Biochemist: What are the two sequences?

Structural biologist: The target, from a sensory transduction histidine kinase of Rhodopirellula maiorica, is: MPLDDREFCEIIIDFVRRLDPQIAEMRRLVTASATNELIELAHWLKGAGGTVGYSEFTSPSSALVDAARSGSMTECEKCVDAIASIRQRLVVPVLE

The starting design, an 88-residue minibinder, is: NNTLSIVSAKAAGLIFSREAIDDFLNYSRSQLRKGTIASDDLLLAGRIFRAYARAQGLSVAELKEDPDFKEVLDAAEALEARIERENQ

Here is the predicted structure of the unmutated complex.
């Protein structure tokens, strides 16, 4: 059975509220060259973002996993910048 | 485009793809086992996985037959109960 519109909107809003701190953490991890932790956050974004229907995050999240595995922090930074750009263009549902 | 883009959540298909759910579950489990999961991430996981069960036609108890989901859902429920007590 599908979610009602309010419950669905609340889940999306909860995801977006986590998104800004997680992007900030991605930037910190790039500076720290913390490869494994970056991969974990990329999986969070790919999984949670895809689930709530923001499919635009999937490609740069996958690219971030690949960049982190290769050890290229320059490429990781580009991926995080792309993620941040998408965040700035999101339309978030409004409750009431 | 260089203005506000509409990125709509879709109720069908992509919200509950098995790949996306597996990625989110694996993240949640990994962070939970390390003791590094943020409370709000665990609460979000609880909400999403209960919604996932409902979309699959499963009760939460039925979803918990998978031990990976059980571990995360039990932890989310314990956190939710603790928050409820603290707010009383």
């Amino acid at each position: 059975m599908p979610l009602d519109d309010r419950e669905f909107c609340e889940i999306i809003i909860d995801f977006v509220r986590r998104l800004d701190p997680q992007i900030a953490e991605m930037r910190r991890l790039v500076t720290a060259s913390a490869t494994n932790e970056l991969i974990e956050l990329a999986h969070w974004l790919k999984g949670a973002g895809g689930t709530v229907g923001y499919s635009e995050f999937t490609s740069p999240s996958s690219a971030l996993v690949d960049a982190a595995r290769s050890g290229s922090m320059t490429e990781c930074e580009k991926c995080v910048d792309a993620i941040a750009s998408i965040r700035q263009r999101l339309v978030v549902p409004v409750l009431e | 485009n260089n203005t506000l883009s509409i990125v709509s959540a879709k109720a069908a298909g992509l919200i509950f793809s098995r790949e996306a759910i597996d990625d989110f579950l694996n993240y949640s489990r990994s962070q939970l086992r390390k003791g590094t999961i943020a409370s709000d991430d665990l609460l979000l996981a609880g909400r999403i996985f209960r919604a996932y069960a409902r979309a699959q036609g499963l009760s939460v108890a039925e979803l918990k037959e998978d031990p990976d989901f059980k571990e995360v859902l039990d932890a989310a429920e314990a956190l939710e109960a603790r928050i409820e007590r603290e707010n009383q």

Biochemist: And the site?

Structural biologist: It is mostly helical. The target offers nonpolar surface at Ile11, Phe15 and Trp44, small residues at Gly47, Ala48 and Thr51, and charges such as Glu7, Asp14, Arg18, Glu40 and Lys46. The binder meets it with two helices and an N-terminal loop that reaches the target's Val91. All structures and outcomes here are computed, with no experiment behind them.

Biochemist: Taking the best design so far as the parent sequence, what does Q31M do?

Structural biologist: The modelled interaction gets weaker. Gln31, in the binder's first helix, hydrogen-bonds to the target's Glu40. Methionine still lies against that glutamate but has no donor to offer, which may explain the loss.

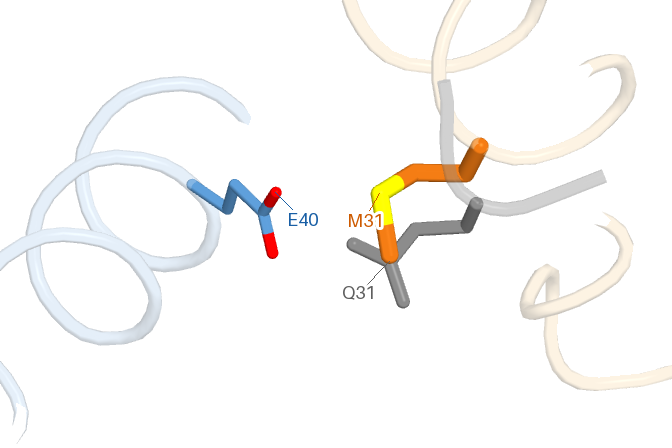
Q31M beside the target's Glu40, with the old side chain gray, the new one orange and target residues blue. Only one of the repeated predictions is pictured each time, with dashes for its possible hydrogen bonds; a bond that most other predictions lack is treated as absent in the text.

Biochemist: How about N2P with R54K?

Structural biologist: That candidate is inferior by the score. Binder position 2, in the loop, makes no lasting contact either way. In the second helix, Lys54 keeps arginine's salt bridge to the target's Glu7 and adds contact with Leu3. Elsewhere, the binder's Tyr27 loses the target's Gln22 and Leu41, but neither mutation can be singled out.

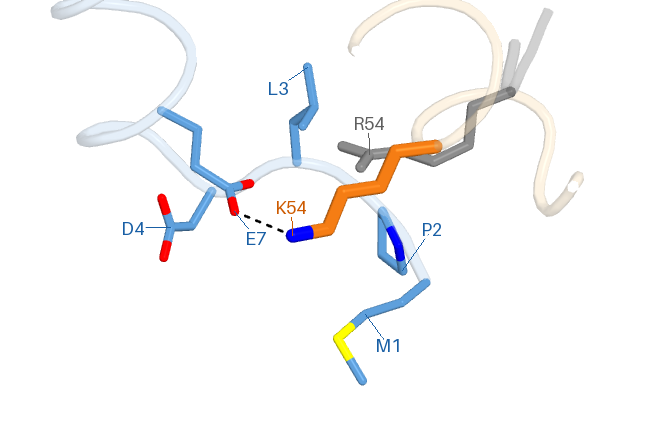
R54K with the target's Met1, Pro2, Leu3, Asp4 and Glu7.

Biochemist: What happens with I15A?

Structural biologist: Predicted binding becomes much weaker. The binder's Ile15 only grazes the target's Gly50, Thr51 and Gly53, and alanine just brushes Thr51. Such light contacts hardly explain the drop. Perhaps isoleucine supports the loop's shape, since the binder's Val7 also leaves the target's Glu56 and Leu90.

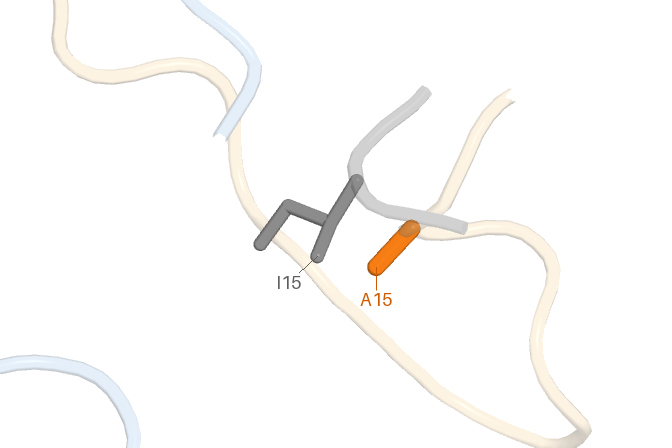
I15A, with the old binder laid onto the new pose and no target residue close enough to draw.

Biochemist: And I6Y, earlier in that loop?

Structural biologist: It scores as inferior. The binder's Ile6 rests against the target's Val91. Tyrosine keeps that contact, reaches Pro93 and gains a backbone hydrogen bond with Val91. However, the neighbouring binder Val7 loses the target's Glu56 and Leu90, so the ring may be accommodated at a cost.

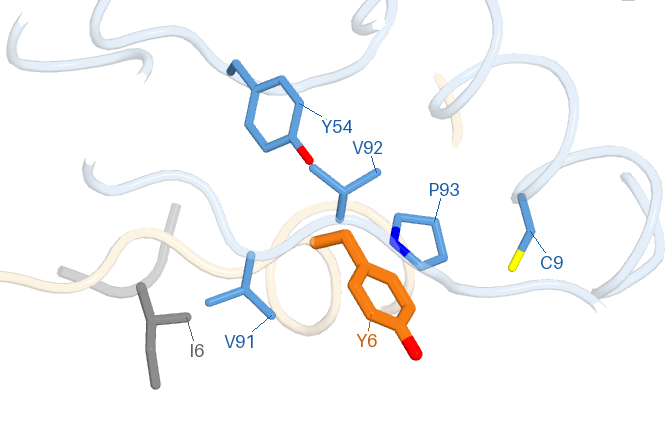
I6Y near the target's Tyr54, Val91 and Pro93, with the old binder laid onto the new pose.

Biochemist: Where does D23I come out?

Structural biologist: About level with the parent sequence by the score. Asp23, in the binder's first helix, forms a salt bridge with the target's Lys46, whereas isoleucine leans on Lys46 and Gly47. The pose shifts, giving binder residues 16 and 20 backbone hydrogen bonds with the target's Thr51 while residues 6 and 7 lose contacts. Those changes may cancel.

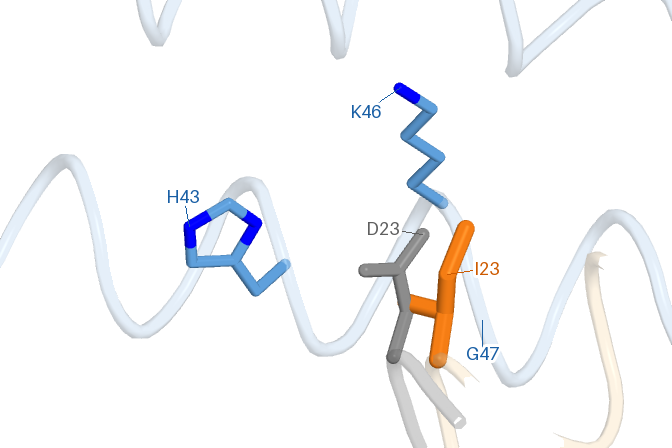
D23I with the target's His43, Lys46 and Gly47.

Biochemist: What about V7M together with R54K?

Structural biologist: The pair weakens the modelled interaction. The binder's Val7 touches the target's Glu56 and Leu90, but the longer, more flexible methionine finds no stable partner. Lys54 preserves the bridge to the target's Glu7. The loop is the more visible casualty, though the two effects cannot be separated.

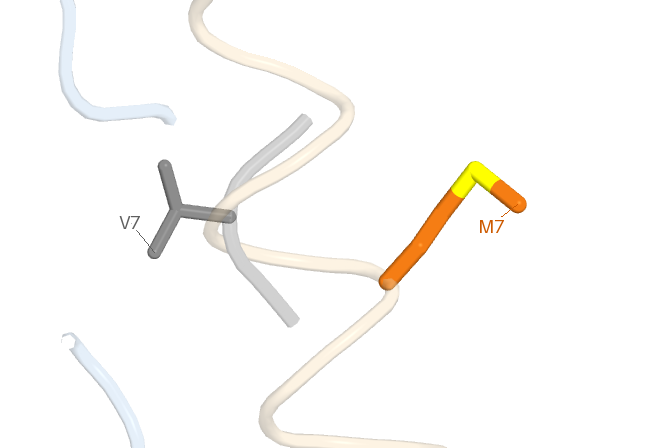
V7M, with the old binder laid onto the new pose and no target residue within drawing range.

Biochemist: What does F24Q do?

Structural biologist: The modelled interaction gets stronger, and this candidate becomes the parent sequence. Phe24, in the binder's first helix, covers the target's Trp44, Gly47 and Ala48, while glutamine retains only Ala48. Reduced contact does not itself explain a gain. Possibly a slimmer, polar side chain sits more easily beside the backbone that these small target residues leave exposed.

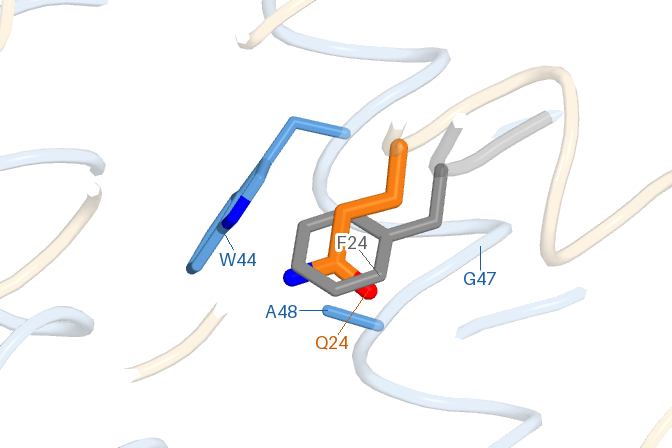
F24Q with the target's Trp44, Gly47 and Ala48.

Biochemist: And Y27W, a helical turn along?

Structural biologist: By the score it is inferior to the new parent sequence. The binder's Tyr27 nestles against the target's Glu40, Leu41 and Trp44 and hydrogen-bonds to Gln22. Tryptophan bonds to the Glu40 backbone instead, giving up Gln22 and Leu41. Tyrosine's smaller ring and terminal hydroxyl seem the closer match.

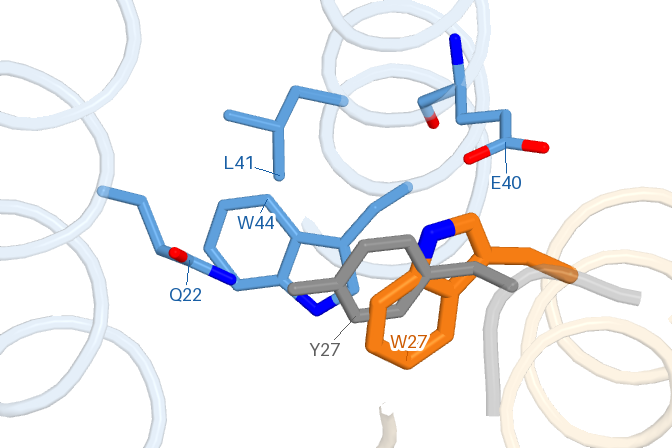
Y27W among the target's Gln22, Glu40, Leu41 and Trp44.

Biochemist: How do L14M and I48F fare together?

Structural biologist: Predicted binding weakens sharply. In the parent sequence, the binder's loop residue Leu14 contacts the target's Phe8, Ile11, Thr51 and Val52, while Ile48, in the second helix, meets Ile11 and Thr51. Methionine trades Thr51 and Val52 for Leu3, and phenylalanine trades Thr51 for Ala48 and Val52. Both remain hydrophobic, so shape probably matters on this shared patch.

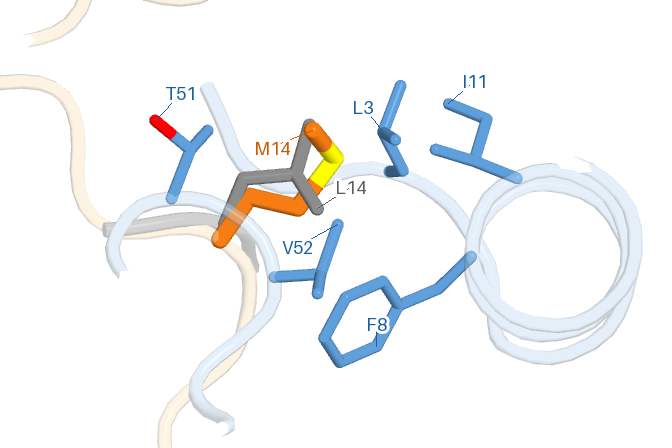
L14M with the target's Leu3, Phe8, Ile11, Thr51 and Val52.

Biochemist: What comes of V7I with D40W?

Structural biologist: A weaker modelled interaction. The binder's Val7 now only skims the target's Tyr54, whereas isoleucine contacts Tyr54, Glu56, Arg89 and Leu90, with backbone hydrogen bonds to Arg89 and Val91. In the second helix, Trp40 lies against the target's Arg18, as aspartate does. Removing a negative charge beside that arginine might outweigh the loop's gains, but neither mutation is tested alone.

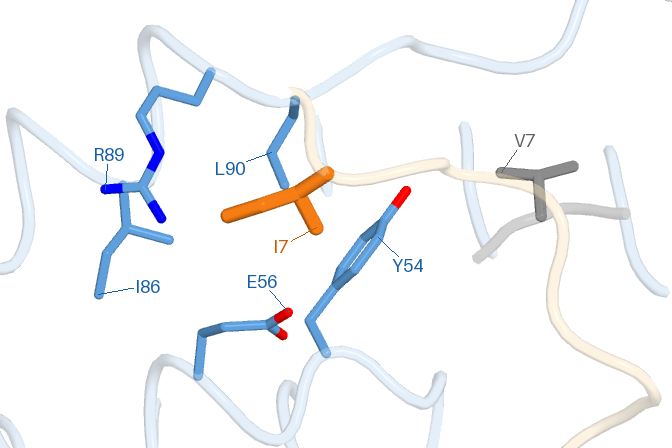
V7I near the target's Tyr54, Glu56, Arg89 and Leu90, with the old binder laid onto the new pose.

Biochemist: And L14S with I48V?

Structural biologist: That candidate is far inferior by the score. Serine gives up the binder's Leu14 contacts and merely grazes the target's Gly50, while Val48 keeps the target's Thr51 but loses Ile11. The pose shifts, and the binder's Ile15 loses its backbone hydrogen bond to Thr51. Together, the smaller side chains probably leave the hydrophobic patch underfilled.

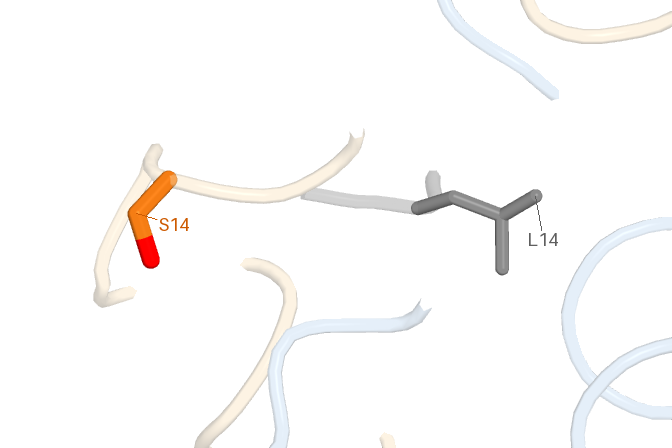
L14S, with the old binder laid onto the new pose and no target residue near enough to show.

Biochemist: What is the result for K10L plus F16Q?

Structural biologist: The modelled interaction is much weaker. In the binder's loop, Lys10 lies against the target's Phe8 and Phe16 against Thr51, and neither replacement holds a contact. The binder's Leu14 also loses the target's Ile11, Thr51 and Val52, suggesting that one or both original residues help seat it.

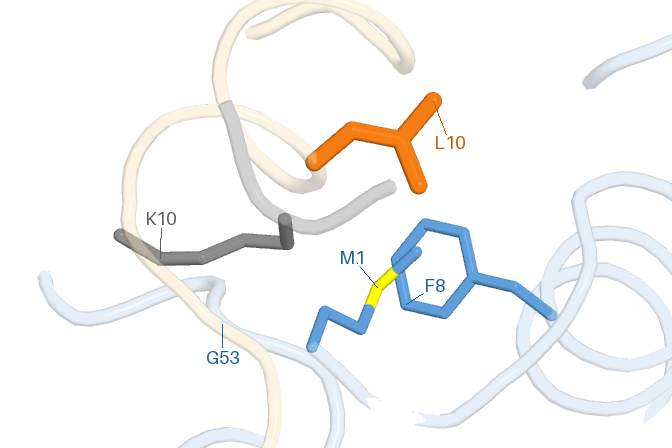
K10L with the target's Met1, Phe8 and Gly53.

Biochemist: How does Y27W do alongside S30R?

Structural biologist: It falls far below the parent sequence by the score. The binder's Trp27 again loses the target's Gln22 and Leu41, this time touching His43. In the same helix, Arg30 replaces serine's hydrogen bond to the target's Glu40 with a salt bridge. That pairing looks attractive, but the binder's Glu19 loses its bridge to the target's Lys46, and Leu14 loses contacts too. The added bulk may unsettle the fit.

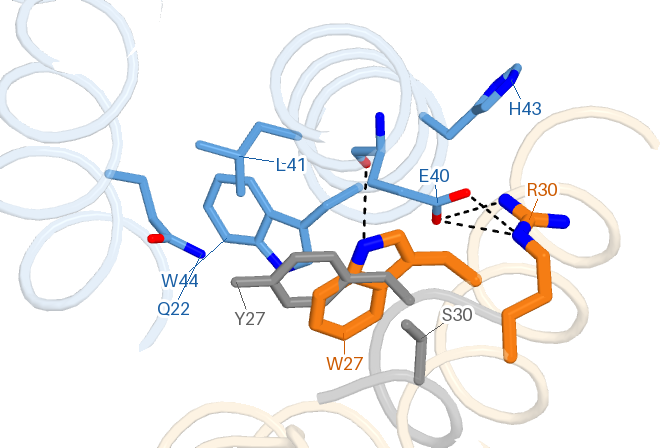
Y27W and S30R with the target's Gln22, Glu40, Leu41, His43 and Trp44.

Biochemist: What about A20S with R54K?

Structural biologist: This candidate is superior by the score and becomes the parent sequence. Ser20, in the binder's first helix, keeps alanine's contact with the target's Gly47 and adds a hydrogen bond to Thr51. The binder's Gln24 now bonds to Thr51 and the Gly47 backbone as well. Lys54 gives up the bridge to the target's Glu7 and only brushes Asp4. The new polar network could explain the gain, although the credit belongs to the pair.

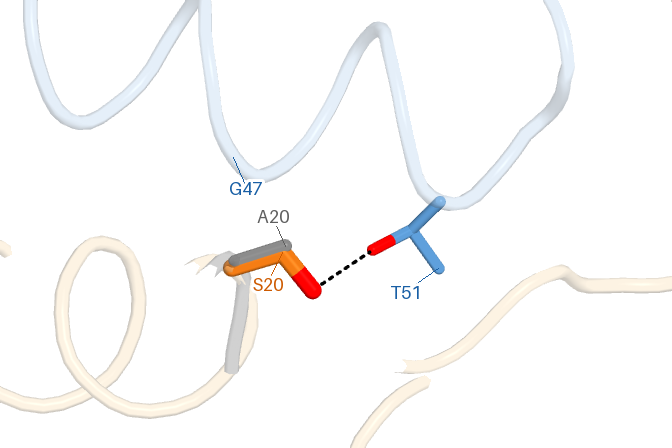
A20S with the target's Gly47 and Thr51.

Biochemist: What does I6A do to that sequence?

Structural biologist: It greatly weakens predicted binding. Alanine loses the contact between the binder's Ile6 and the target's Val91. Farther off, the binder's Ser20 loses its bond to the target's Thr51, and Gln24 its bond to Gly47. Isoleucine may anchor the loop and so steady the wider interface.

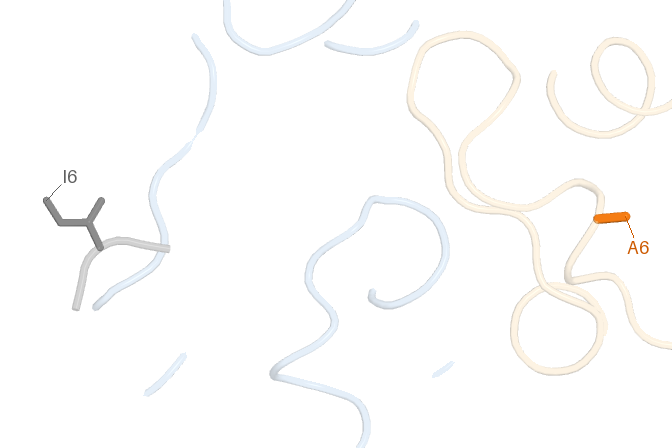
I6A, with the old binder laid onto the new pose and no target residue close enough to appear.

Biochemist: And Q24F?

Structural biologist: The modelled interaction gets far weaker. Phenylalanine regains the target's Trp44 but cannot form glutamine's hydrogen bonds to Gly47 and Thr51. The binder's Ser20 loses both of those partners too. Glutamine is thus favored here with either alanine or serine at binder position 20.

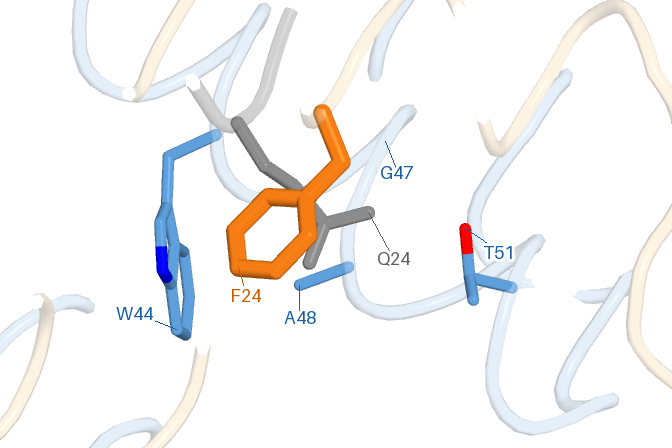
Q24F with the target's Trp44, Gly47, Ala48 and Thr51.

Biochemist: What if Q24F comes with Y27W?

Structural biologist: The combination is far inferior by the score. The binder's Phe24 touches the target's Gly47 and Ala48 without glutamine's hydrogen bonds. Trp27 sits against the target's His43 and Trp44 and bonds to the Glu40 backbone, abandoning Gln22 and Leu41. The binder's Asp23 also loses the target's His43. Each mutation is unfavorable alone, and pairing them brings no rescue.

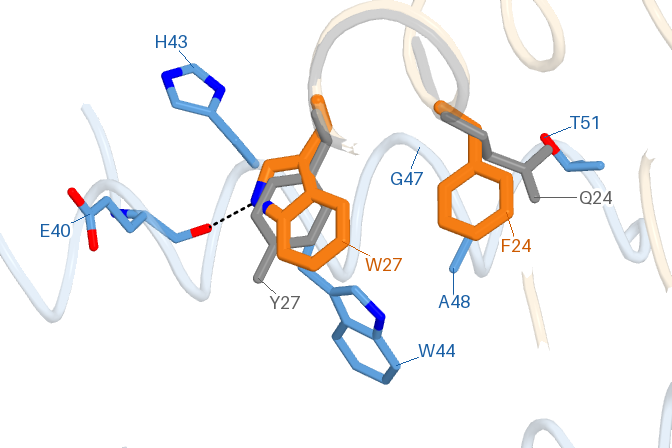
Y27W and Q24F near the target's Glu40, His43, Trp44, Gly47, Ala48 and Thr51, with the old binder laid onto the new pose.

Biochemist: How does S20K compare?

Structural biologist: The modelled interaction is essentially unchanged, and the parent sequence stays. Lysine lies along the target's Gly47 and Gly50 without serine's bond to Thr51, and the binder's Gln24 loses its hydrogen bonds. Meanwhile, binder Gln31 regains the target's Glu40 and binder Ile48 regains Thr51, perhaps compensating. The polar network therefore seems dispensable, and its loss cannot wholly explain the Q24F result.

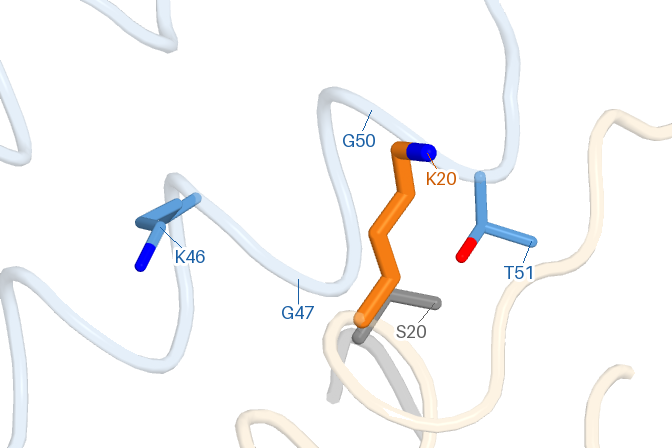
S20K with the target's Lys46, Gly47, Gly50 and Thr51.

Biochemist: Which design is best overall?

Structural biologist: The one carrying A20S, F24Q and R54K, which has a confidently predicted interface and is superior to the start by the score: NNTLSIVSAKAAGLIFSRESIDDQLNYSRSQLRKGTIASDDLLLAGRIFRAYAKAQGLSVAELKEDPDFKEVLDAAEALEARIERENQ

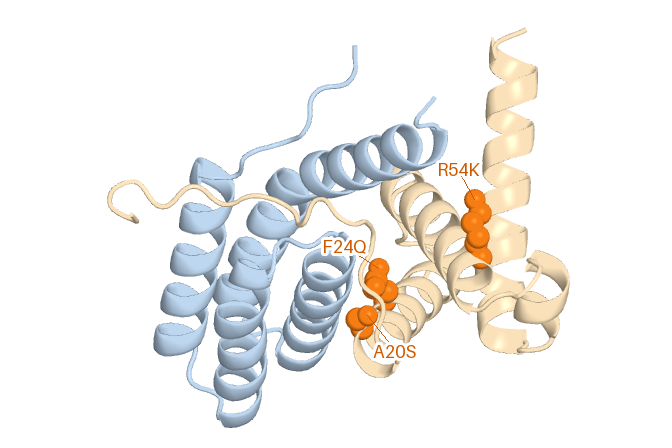
The whole final complex, with the target pale blue, the binder pale orange and side chains that differ from the start as orange spheres.

Biochemist: So what does this target want from a binder?

Structural biologist: The predictions favor branched hydrophobic side chains on its nonpolar patches: binder Ile6 against the target's Val91, and Leu14 and Ile48 around the target's Ile11, with Ile15 and Phe16 retained in the loop. On the binder's first helix, they favor glutamine at 24, facing the target's Gly47, Ala48 and Thr51, and tyrosine at 27, between the target's Gln22 and Trp44. Binder position 20 accepts serine or lysine, and 23 appears tolerant too.

Complementary charges complete the modelled interface, though most are not tested individually. Binder Glu19 and Asp23 meet the target's Lys46, binder Lys34 meets Glu40, binder Asp41 meets Arg18, and binder Arg47 meets Glu10 and Asp14.

The predictions argue against shrinking the loop's hydrophobic residues, reshaping binder positions 14 and 48 together, or placing tyrosine at 6, phenylalanine at 24, tryptophan at 27 or methionine at 31. They also caution against judging a mutation by its new contacts alone, since local gains often come with losses elsewhere.